The starting design was a 73-residue helical minibinder directed at a cytidine deaminase from an unclassified Sphingomonas.

Target sequence: MNDVKPQHLIAEARKAARNAYAPYSGFGVGAAVLLTDGTIVTGANFENASYGLSLCAETVALATISAQGRLRDVAEIGVIGGLIGPDGPQGTTPVSPCGRCRQIINEAAQLGDRDLPIHCGAAEGDAITTYKLSELLPAAFGPKDLL

Starting binder: GTRERVIEILEKAAEKDGSRMEALLERYRNGKFTLRQLKFFAEYYEDESEIMPDYREIAELLQEAIRLIEEAQ

Predicted structure:
């Protein structure tokens, strides 16, 4: 199970990315979040005509998780993205979370007391680059600083 | 010209966030670029700069690219 987890999360992220709503950027992202009980929750872009209201795929997934009362249970995250073509996102370059999403992921990571692996894949192909959240957001601000 | 200047700007932006800016640069080189996409990303990186301070430079670069493209029309 652990040997195939990154590839499985990437596959789930790709399924979610087909539903990305990204007419303004043209860049579709999908995310798959593994919970500690083995459940996977997905998200995809949810952009808005007022651009600042746009939500990234990871945010959609984590907001869903929070609404289920499971924000402390986040274990791993997979993300993919690319420019949207006729059949959805495309390209072979791995995609990492944006800064806003790194901060949102950090909220969950601190609540669950885990430095999360984040598997960054591409829309196509087998390339995966894995980071720990602490590598992407060193010296992070979070609940431990306020609560 | 304008094309070469915009390419240089997007190359600099990609040095700071290659995930999205390399994709945008590729679209610009291939003539499939839209000014709307550029404006979306300029606002995106401005907002991102509160968490990722280095992204303010990306926002400024994209604003300059917008200016160059609009002046050339």
């Amino acid at each position: 199970m652990n040997d195939v987890k990154p590839q499985h999360l990437i596959a789930e992220a790709r399924k979610a990315a087909r539903n990305a709503y990204a007419p303004y950027s043209g860049f579709g992202v999908g995310a798959a979040v593994l919970l500690t009980d083995g459940t996977i929750v997905t998200g995809a872009n949810f952009e808005n005509a007022s651009y600042g209201l746009s939500l990234c795929a990871e945010t959609v997934a984590l907001a869903t998780i929070s609404a289920q009362g499971r924000l402390r249970d986040v274990a791993e995250i997979g993300v993919i993205g690319g420019l949207i073509g006729p059949d959805g996102p495309q390209g072979t370059t791995p995609v990492s979370p944006c800064g806003r999403c790194r901060q949102i992921i950090n909220e969950a990571a601190q609540l669950g007391d885990r430095d999360l692996p984040i598997h960054c894949g591409a829309a196509e192909g087998d390339a995966i680059t894995t980071y720990k959240l602490s590598e992407l957001l060193p010296a992070a601000f979070g609940p431990k600083d306020l609560l | 010209g304008t094309r070469e200047r915009v390419i240089e700007i997007l190359e600099k932006a990609a040095e700071k966030d290659g995930s999205r800016m390399e994709a945008l640069l590729e679209r610009y080189r291939n003539g499939k670029f839209t000014l709307r996409q550029l404006k979306f990303f300029a606002e995106y990186y401005e907002d991102e700069s509160e968490i990722m301070p280095d992204y303010r430079e990306i926002a400024e670069l994209l604003q300059e690219a917008i200016r160059l493209i609009e002046e050339a029309q």

The structures and binding effects described here were all predicted by computation, and none was measured.

The binder lay against the target mainly through its second and third helices. Helix 2 covered the target's F27, L83 and V95. Helix 3 ran from the target's Y24 and S25, past Y51, to the helix carrying G99 and R100. Each candidate was made from the best design so far, called the template. All substitutions were in the binder.

## Candidate 1

R36M/Q37N altered helix 3, where R36 grazed the target's P23, Y24 and Y51, and Q37 hydrogen-bonded to the backbone of its S25. Engineered into the starting design, the pair was predicted to tighten binding and was kept. M36 settled against the target's Y24, while N37 bonded to that residue's backbone. Methionine suits an aromatic neighbor, though either change could have been responsible.

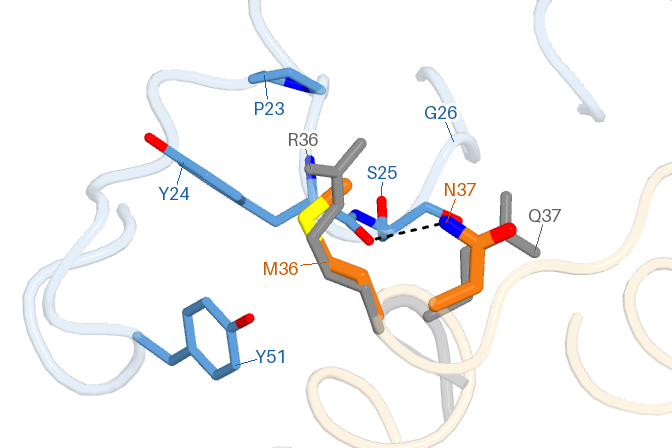
R36M and Q37N near the target's Y24 and S25, with old side chains gray, new ones orange and target residues blue. Only one of the repeated predictions is pictured each time, with dashes for its possible hydrogen bonds; some don't hold up in repeat predictions, and the text doesn't count them.

## Candidate 2

In F33I/E43Q/E48D, loop residue F33 had no lasting contact, E43 leaned on the target's Y51, and E48 hydrogen-bonded to the backbone of its G99 and R100. The predicted effect was favorable, and this became the template. The contacts were essentially unchanged and did not explain the gain.

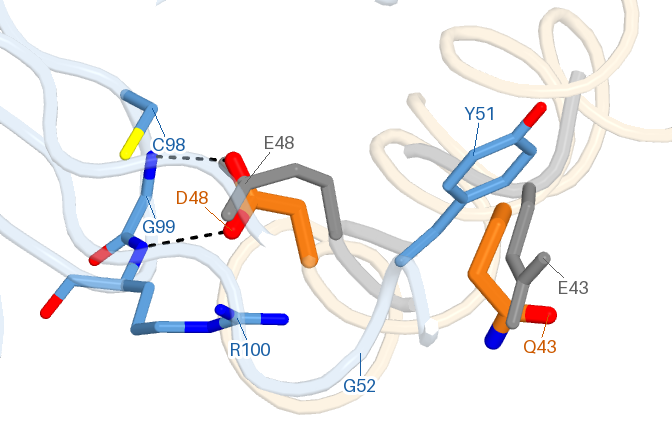
E43Q and E48D beside the target's Y51, G99 and R100.

## Candidate 3

F40Y/F41S changed neighboring rings in helix 3. F40 nestled among the target's Y24, S25, E47, Y51 and S54, and F41 covered its S25 and F27. As a result of the pair, predicted affinity fell sharply. Y40 kept much the same seat and hydrogen-bonded to the target's S54, but S41 lost touch, making the missing ring the likelier cause.

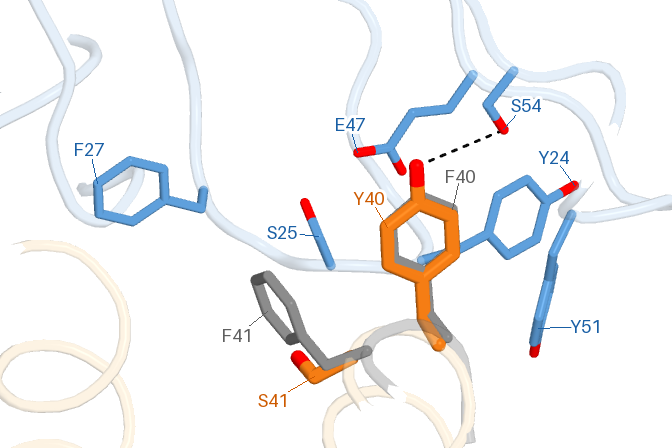
F40Y and F41S among the target's Y24, S25, F27, Y51 and S54.

## Candidate 4

Y44M/I51G replaced helix 3 residues resting on the target's C98 and on its G99 and Q103, respectively. It left the modelled hold much looser than the template's. M44 only brushed C98, G51 reached nothing, and the binder's D48 lost its bond to the target's G99. Glycine removes nonpolar surface and tends to destabilize helices, and either could have mattered.

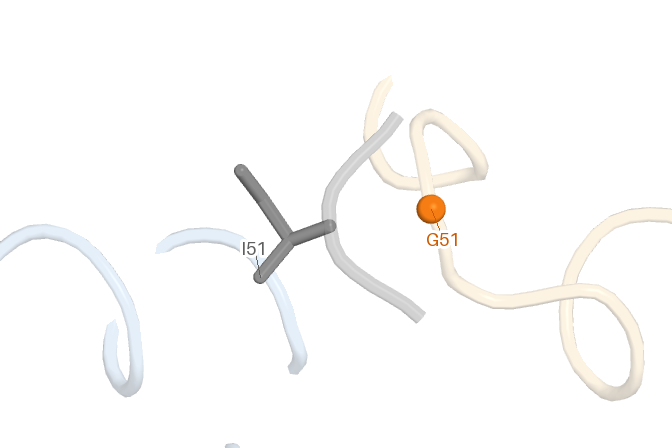
I51G, with the old binder laid onto the new pose and no target residue near enough to draw.

## Candidate 5

N30E/Y44M paired the same replacement of Y44, over the target's C98, with a helix 2 position off the interface. There was reason to expect stronger binding, and both substitutions were carried forward. M44 and the binder's I51 now lay against the target's R100, while E30 stayed clear. Methionine was evidently acceptable here, pointing to I51G as the previous candidate's problem.

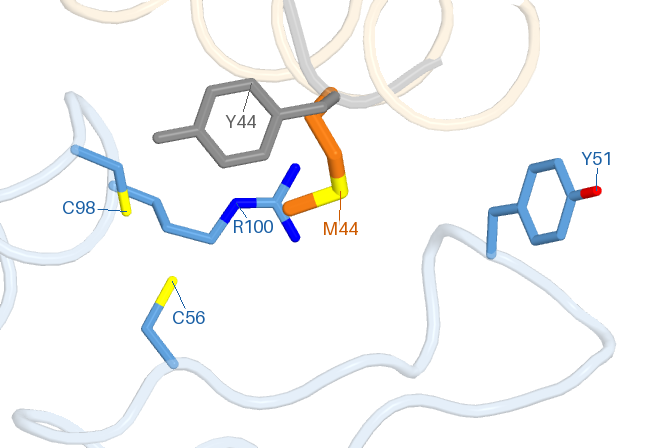
Y44M near the target's Y51, C98 and R100.

## Candidate 6

In R27F/F40V/D48N, R27 touched the target's L83 and the backbone of I84, F40 occupied its niche, and D48 by now formed a salt bridge with the target's R100. The prediction placed this candidate far below the template. The new phenylalanine met the target's L83 and Q90, but V40 fell short of its E47 and S54. N48 kept the backbone bonds without the salt bridge. Lost bulk and lost charge were both plausible causes.

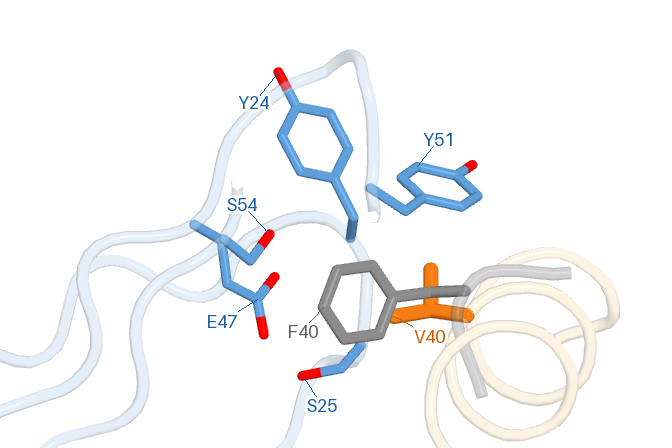
F40V among the target's Y24, S25, E47, Y51 and S54.

## Candidate 7

R27N/D47E/M52L involved R27 on the target's L83, D47 paired with its R100, and loop residue M52, which skimmed its G99, R102, L136 and L137. Built into the template, the set tightened predicted binding and was retained. N27 stayed on L83, the binder's E47 preserved the salt bridge, and L52 sat against the target's R102 and L137. The binder's S19 also gained hydrogen bonds to the target's S96. Leucine's firmer seat may have helped, but was not tested alone.

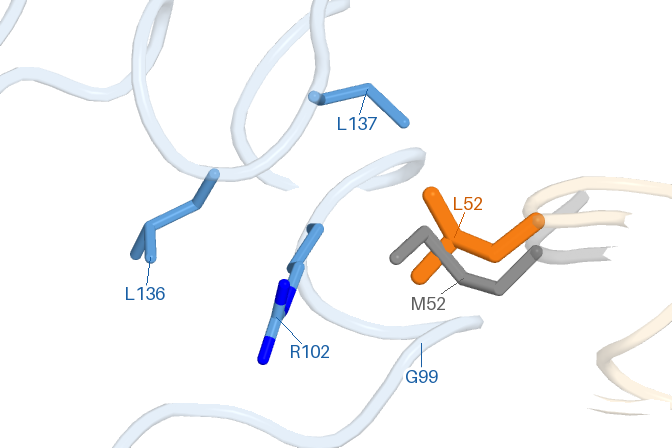
M52L beside the target's G99, R102, L136 and L137.

## Candidate 8

R20K/D48F changed R20, which touched the target's C98 and bonded to the backbone of S96, and D48, the partner of its G99 and R100. The computed effect was strongly unfavorable. K20 kept the backbone bond, whereas F48 merely leaned on R100. A phenyl ring can replace neither a carboxylate's hydrogen bonds nor its charge, so D48F was the main suspect.

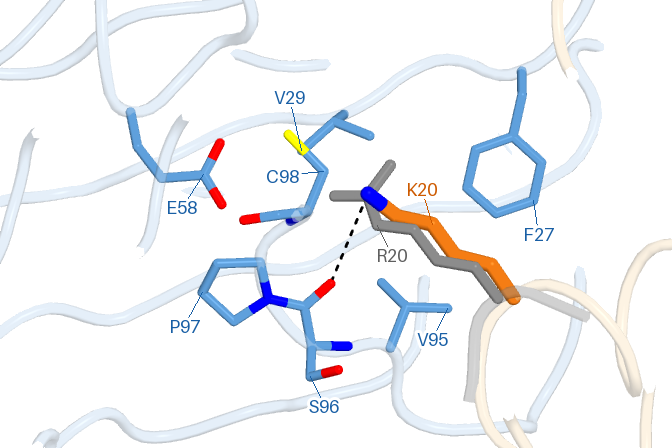
R20K near the target's F27, V95, S96 and C98.

## Candidate 9

K12R/Q43E/D48E altered a helix 1 residue away from the target and restored the original glutamates in place of Q43, on the target's Y51, and D48, at its G99 and R100. With these changes, predicted affinity decreased. E43 gained a backbone bond to the target's G52, but E48 lost both the salt bridge and the backbone bond to R100. The shorter aspartate seemed to position its charge better.

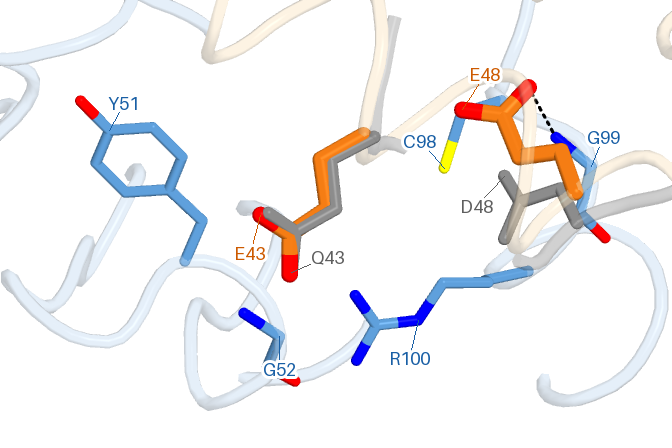
Q43E and D48E beside the target's Y51, G52, G99 and R100.

## Candidate 10

R20F/F40Y/I58V changed R20 at the target's S96 and C98, F40 in its niche, and I58 in helix 4, off the interface. It left the predicted hold about as it was, and the template stood. F20 traded a hydrogen bond for nonpolar contact with the target's F27, V29 and V95, and Y40 again bonded to its S54. Tyrosine thus seemed tolerable at 40, further implicating F41S in candidate 3.

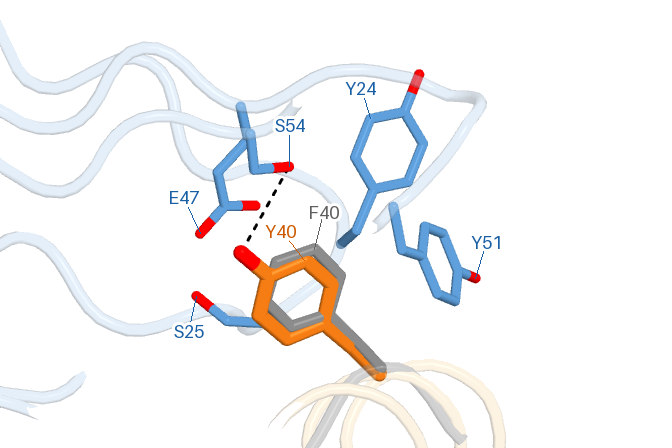
F40Y among the target's Y24, S25, E47, Y51 and S54.

## Candidate 11

R20Q/A23K replaced R20, at the target's S96 and C98, and A23, which faced its F27. There was reason to expect much weaker binding. Both new side chains touched F27, but Q20 kept neither of arginine's contacts. That loss, or a long charged lysine crowded against a nonpolar patch, may have been responsible.

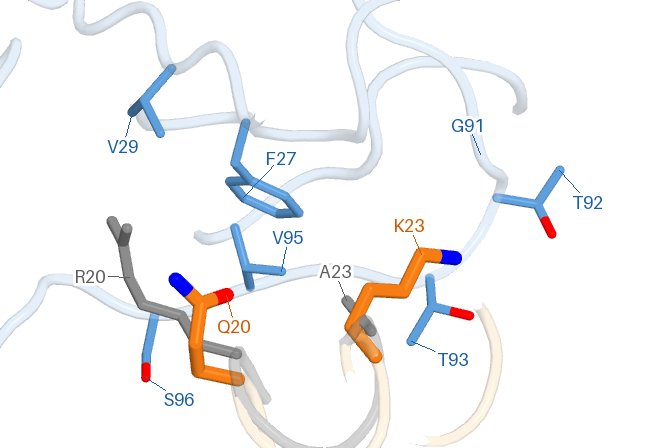
R20Q and A23K near the target's F27, V95 and S96.

## Candidate 12

R20Y/E22K again removed arginine from the target's S96 and C98, and reversed the charge of a helix 2 residue with no persistent contact. The prediction put it above the template, which it replaced. Y20 lay on the target's V29 and V95, K22 and A23 reached its T93, and the backbone of M44 hydrogen-bonded to its R100. A ring suits these valines, but the similar F20 had brought no net gain, so K22 or the tyrosine hydroxyl may have contributed.

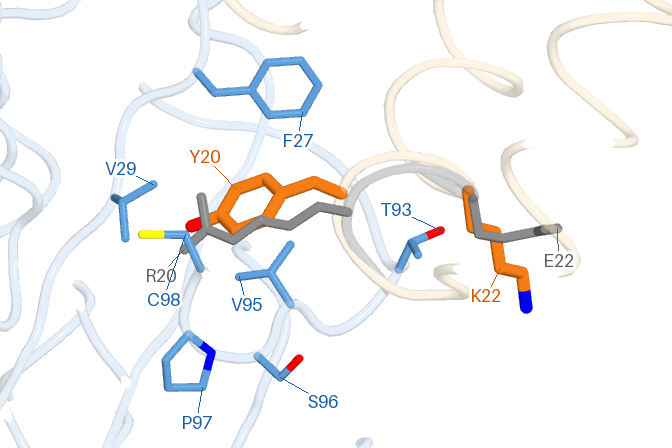
R20Y and E22K near the target's V29, T93 and V95.

## Candidate 13

F41W/E47F changed F41, over the target's S25 and F27, and the binder's E47, salt-bridged to the target's R100. Engineered into the template, the pair loosened predicted binding. W41 kept the same partners, while F47 lay against the target's G52. The lost charge pair offered the simplest explanation, though tryptophan's bulk could not be excluded.

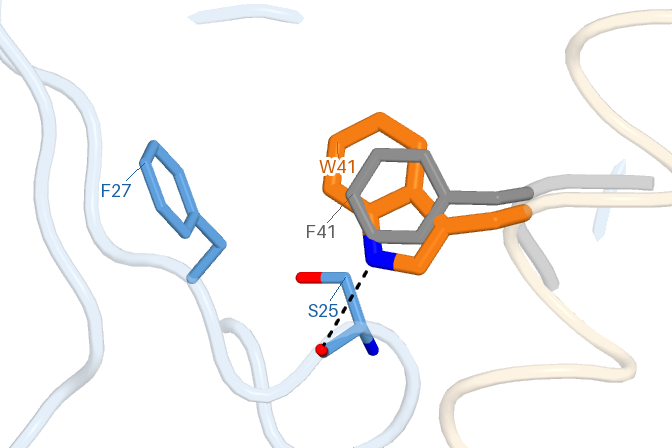
F41W beside the target's S25 and F27.

## Candidate 14

N27I/E47G replaced N27, on the target's L83, and the same salt-bridging glutamate. The modelled effect was unfavorable. I27 added contact with the target's F27, but G47 touched nothing. As in the previous candidate, the salt bridge and M44's backbone bond to the target's R100 both disappeared, supporting an acid at binder position 47.

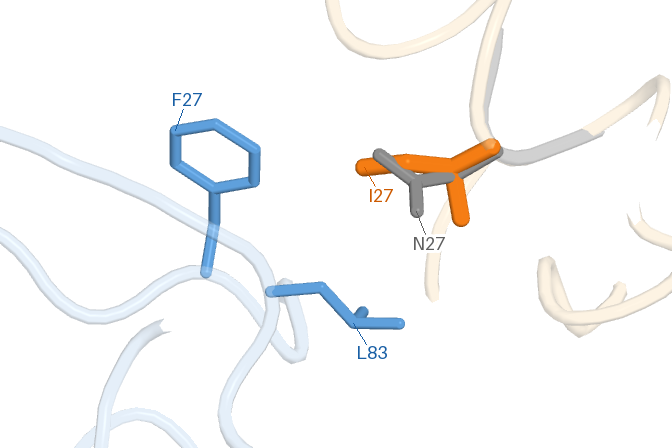
N27I beside the target's F27 and L83.

## Candidate 15

S19V/E26I removed helix 2 side chains that hydrogen-bonded to the target's S96 and T93, respectively. As a result, computed affinity decreased. V19 rested on the target's V95 and S96, and I26 on its T93. Nonpolar contact apparently did not repay the lost hydrogen bonds.

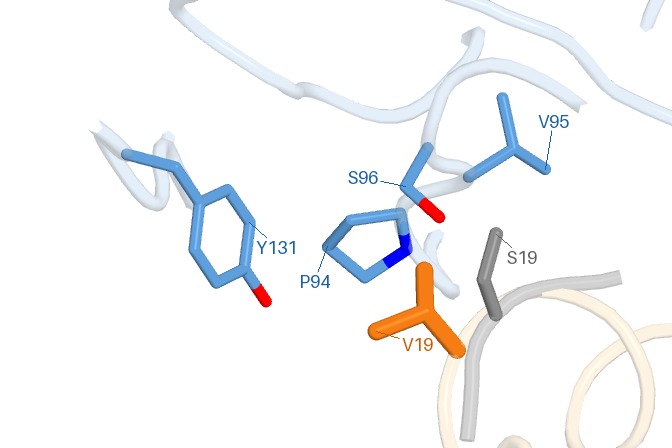
S19V near the target's P94, V95 and S96.

## Candidate 16

Y20F/A23V changed Y20, on the target's V29 and V95, and A23, on its F27 and T93. It left the predicted hold looser. F20 moved from the valines to F27, while V23 kept alanine's partners. The bulkier valine may have displaced the ring, or the missing hydroxyl may have mattered.

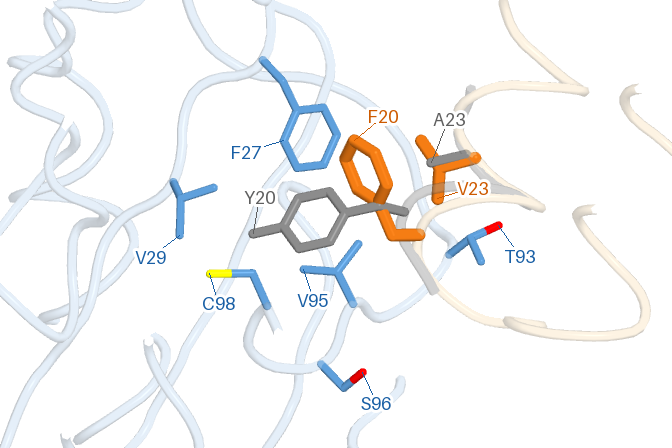
Y20F and A23V near the target's F27, V29, T93 and V95.

## Candidate 17

S19D/K39R altered S19, bonded to both the backbone and side chain of the target's S96, and K39 in helix 3, which grazed its Y51. There was reason to expect weaker binding. R39 remained peripheral, while D19 kept only the side-chain bond and Y20 slipped off the target's V29. Serine's small hydroxyl probably fitted better.

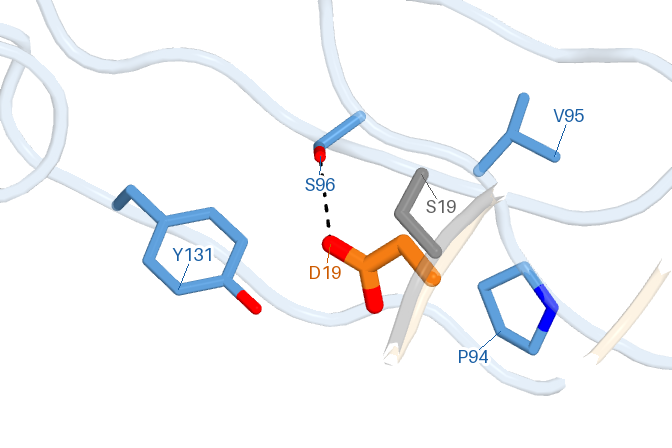
S19D near the target's P94, V95 and S96.

## The final design

Candidate 12 was the best overall, with a confidently modelled interface and far better predicted binding than the start. It combined the substitutions of candidates 1, 2, 5, 7 and 12.

Final binder: GTRERVIEILEKAAEKDGSYMKALLENYREGKITLMNLKFFAQMYEEDSEILPDYREIAELLQEAIRLIEEAQ

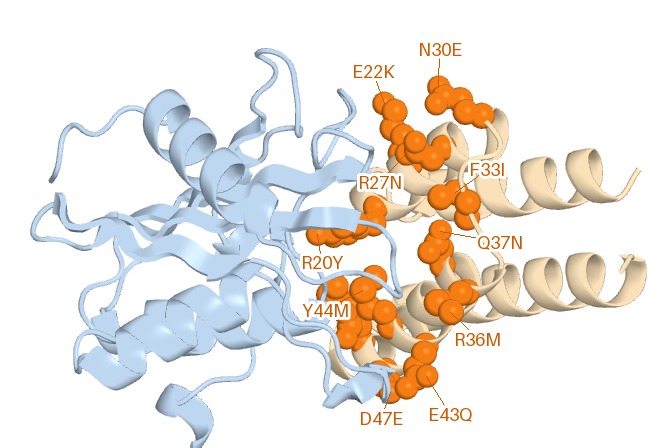
The final complex, with the target pale blue, the binder pale orange and side chains differing from the start as orange spheres.

Because substitutions always came in groups, individual preferences remained inferences. On helix 3, the predictions favored aromatic rings at binder positions 40 and 41, against the target's Y24, S25, F27 and Y51. They favored acids facing its R100, glutamate at 47 and the shorter aspartate at 48, with I51 and L52 covering the surface around its G99 to Q103. M36 and N37 suited the target's Y24.

On helix 2, they favored serine at 19 for the target's S96, tyrosine at 20 over its valines, and a small residue at 23, with K22 and E26 beside its T93. The things to avoid, by these predictions, were shrinking the side chains at 40, 41 or 51, removing either acid facing R100, enlarging 23, and trading the hydrogen bonds at 19 and 26 for nonpolar contact.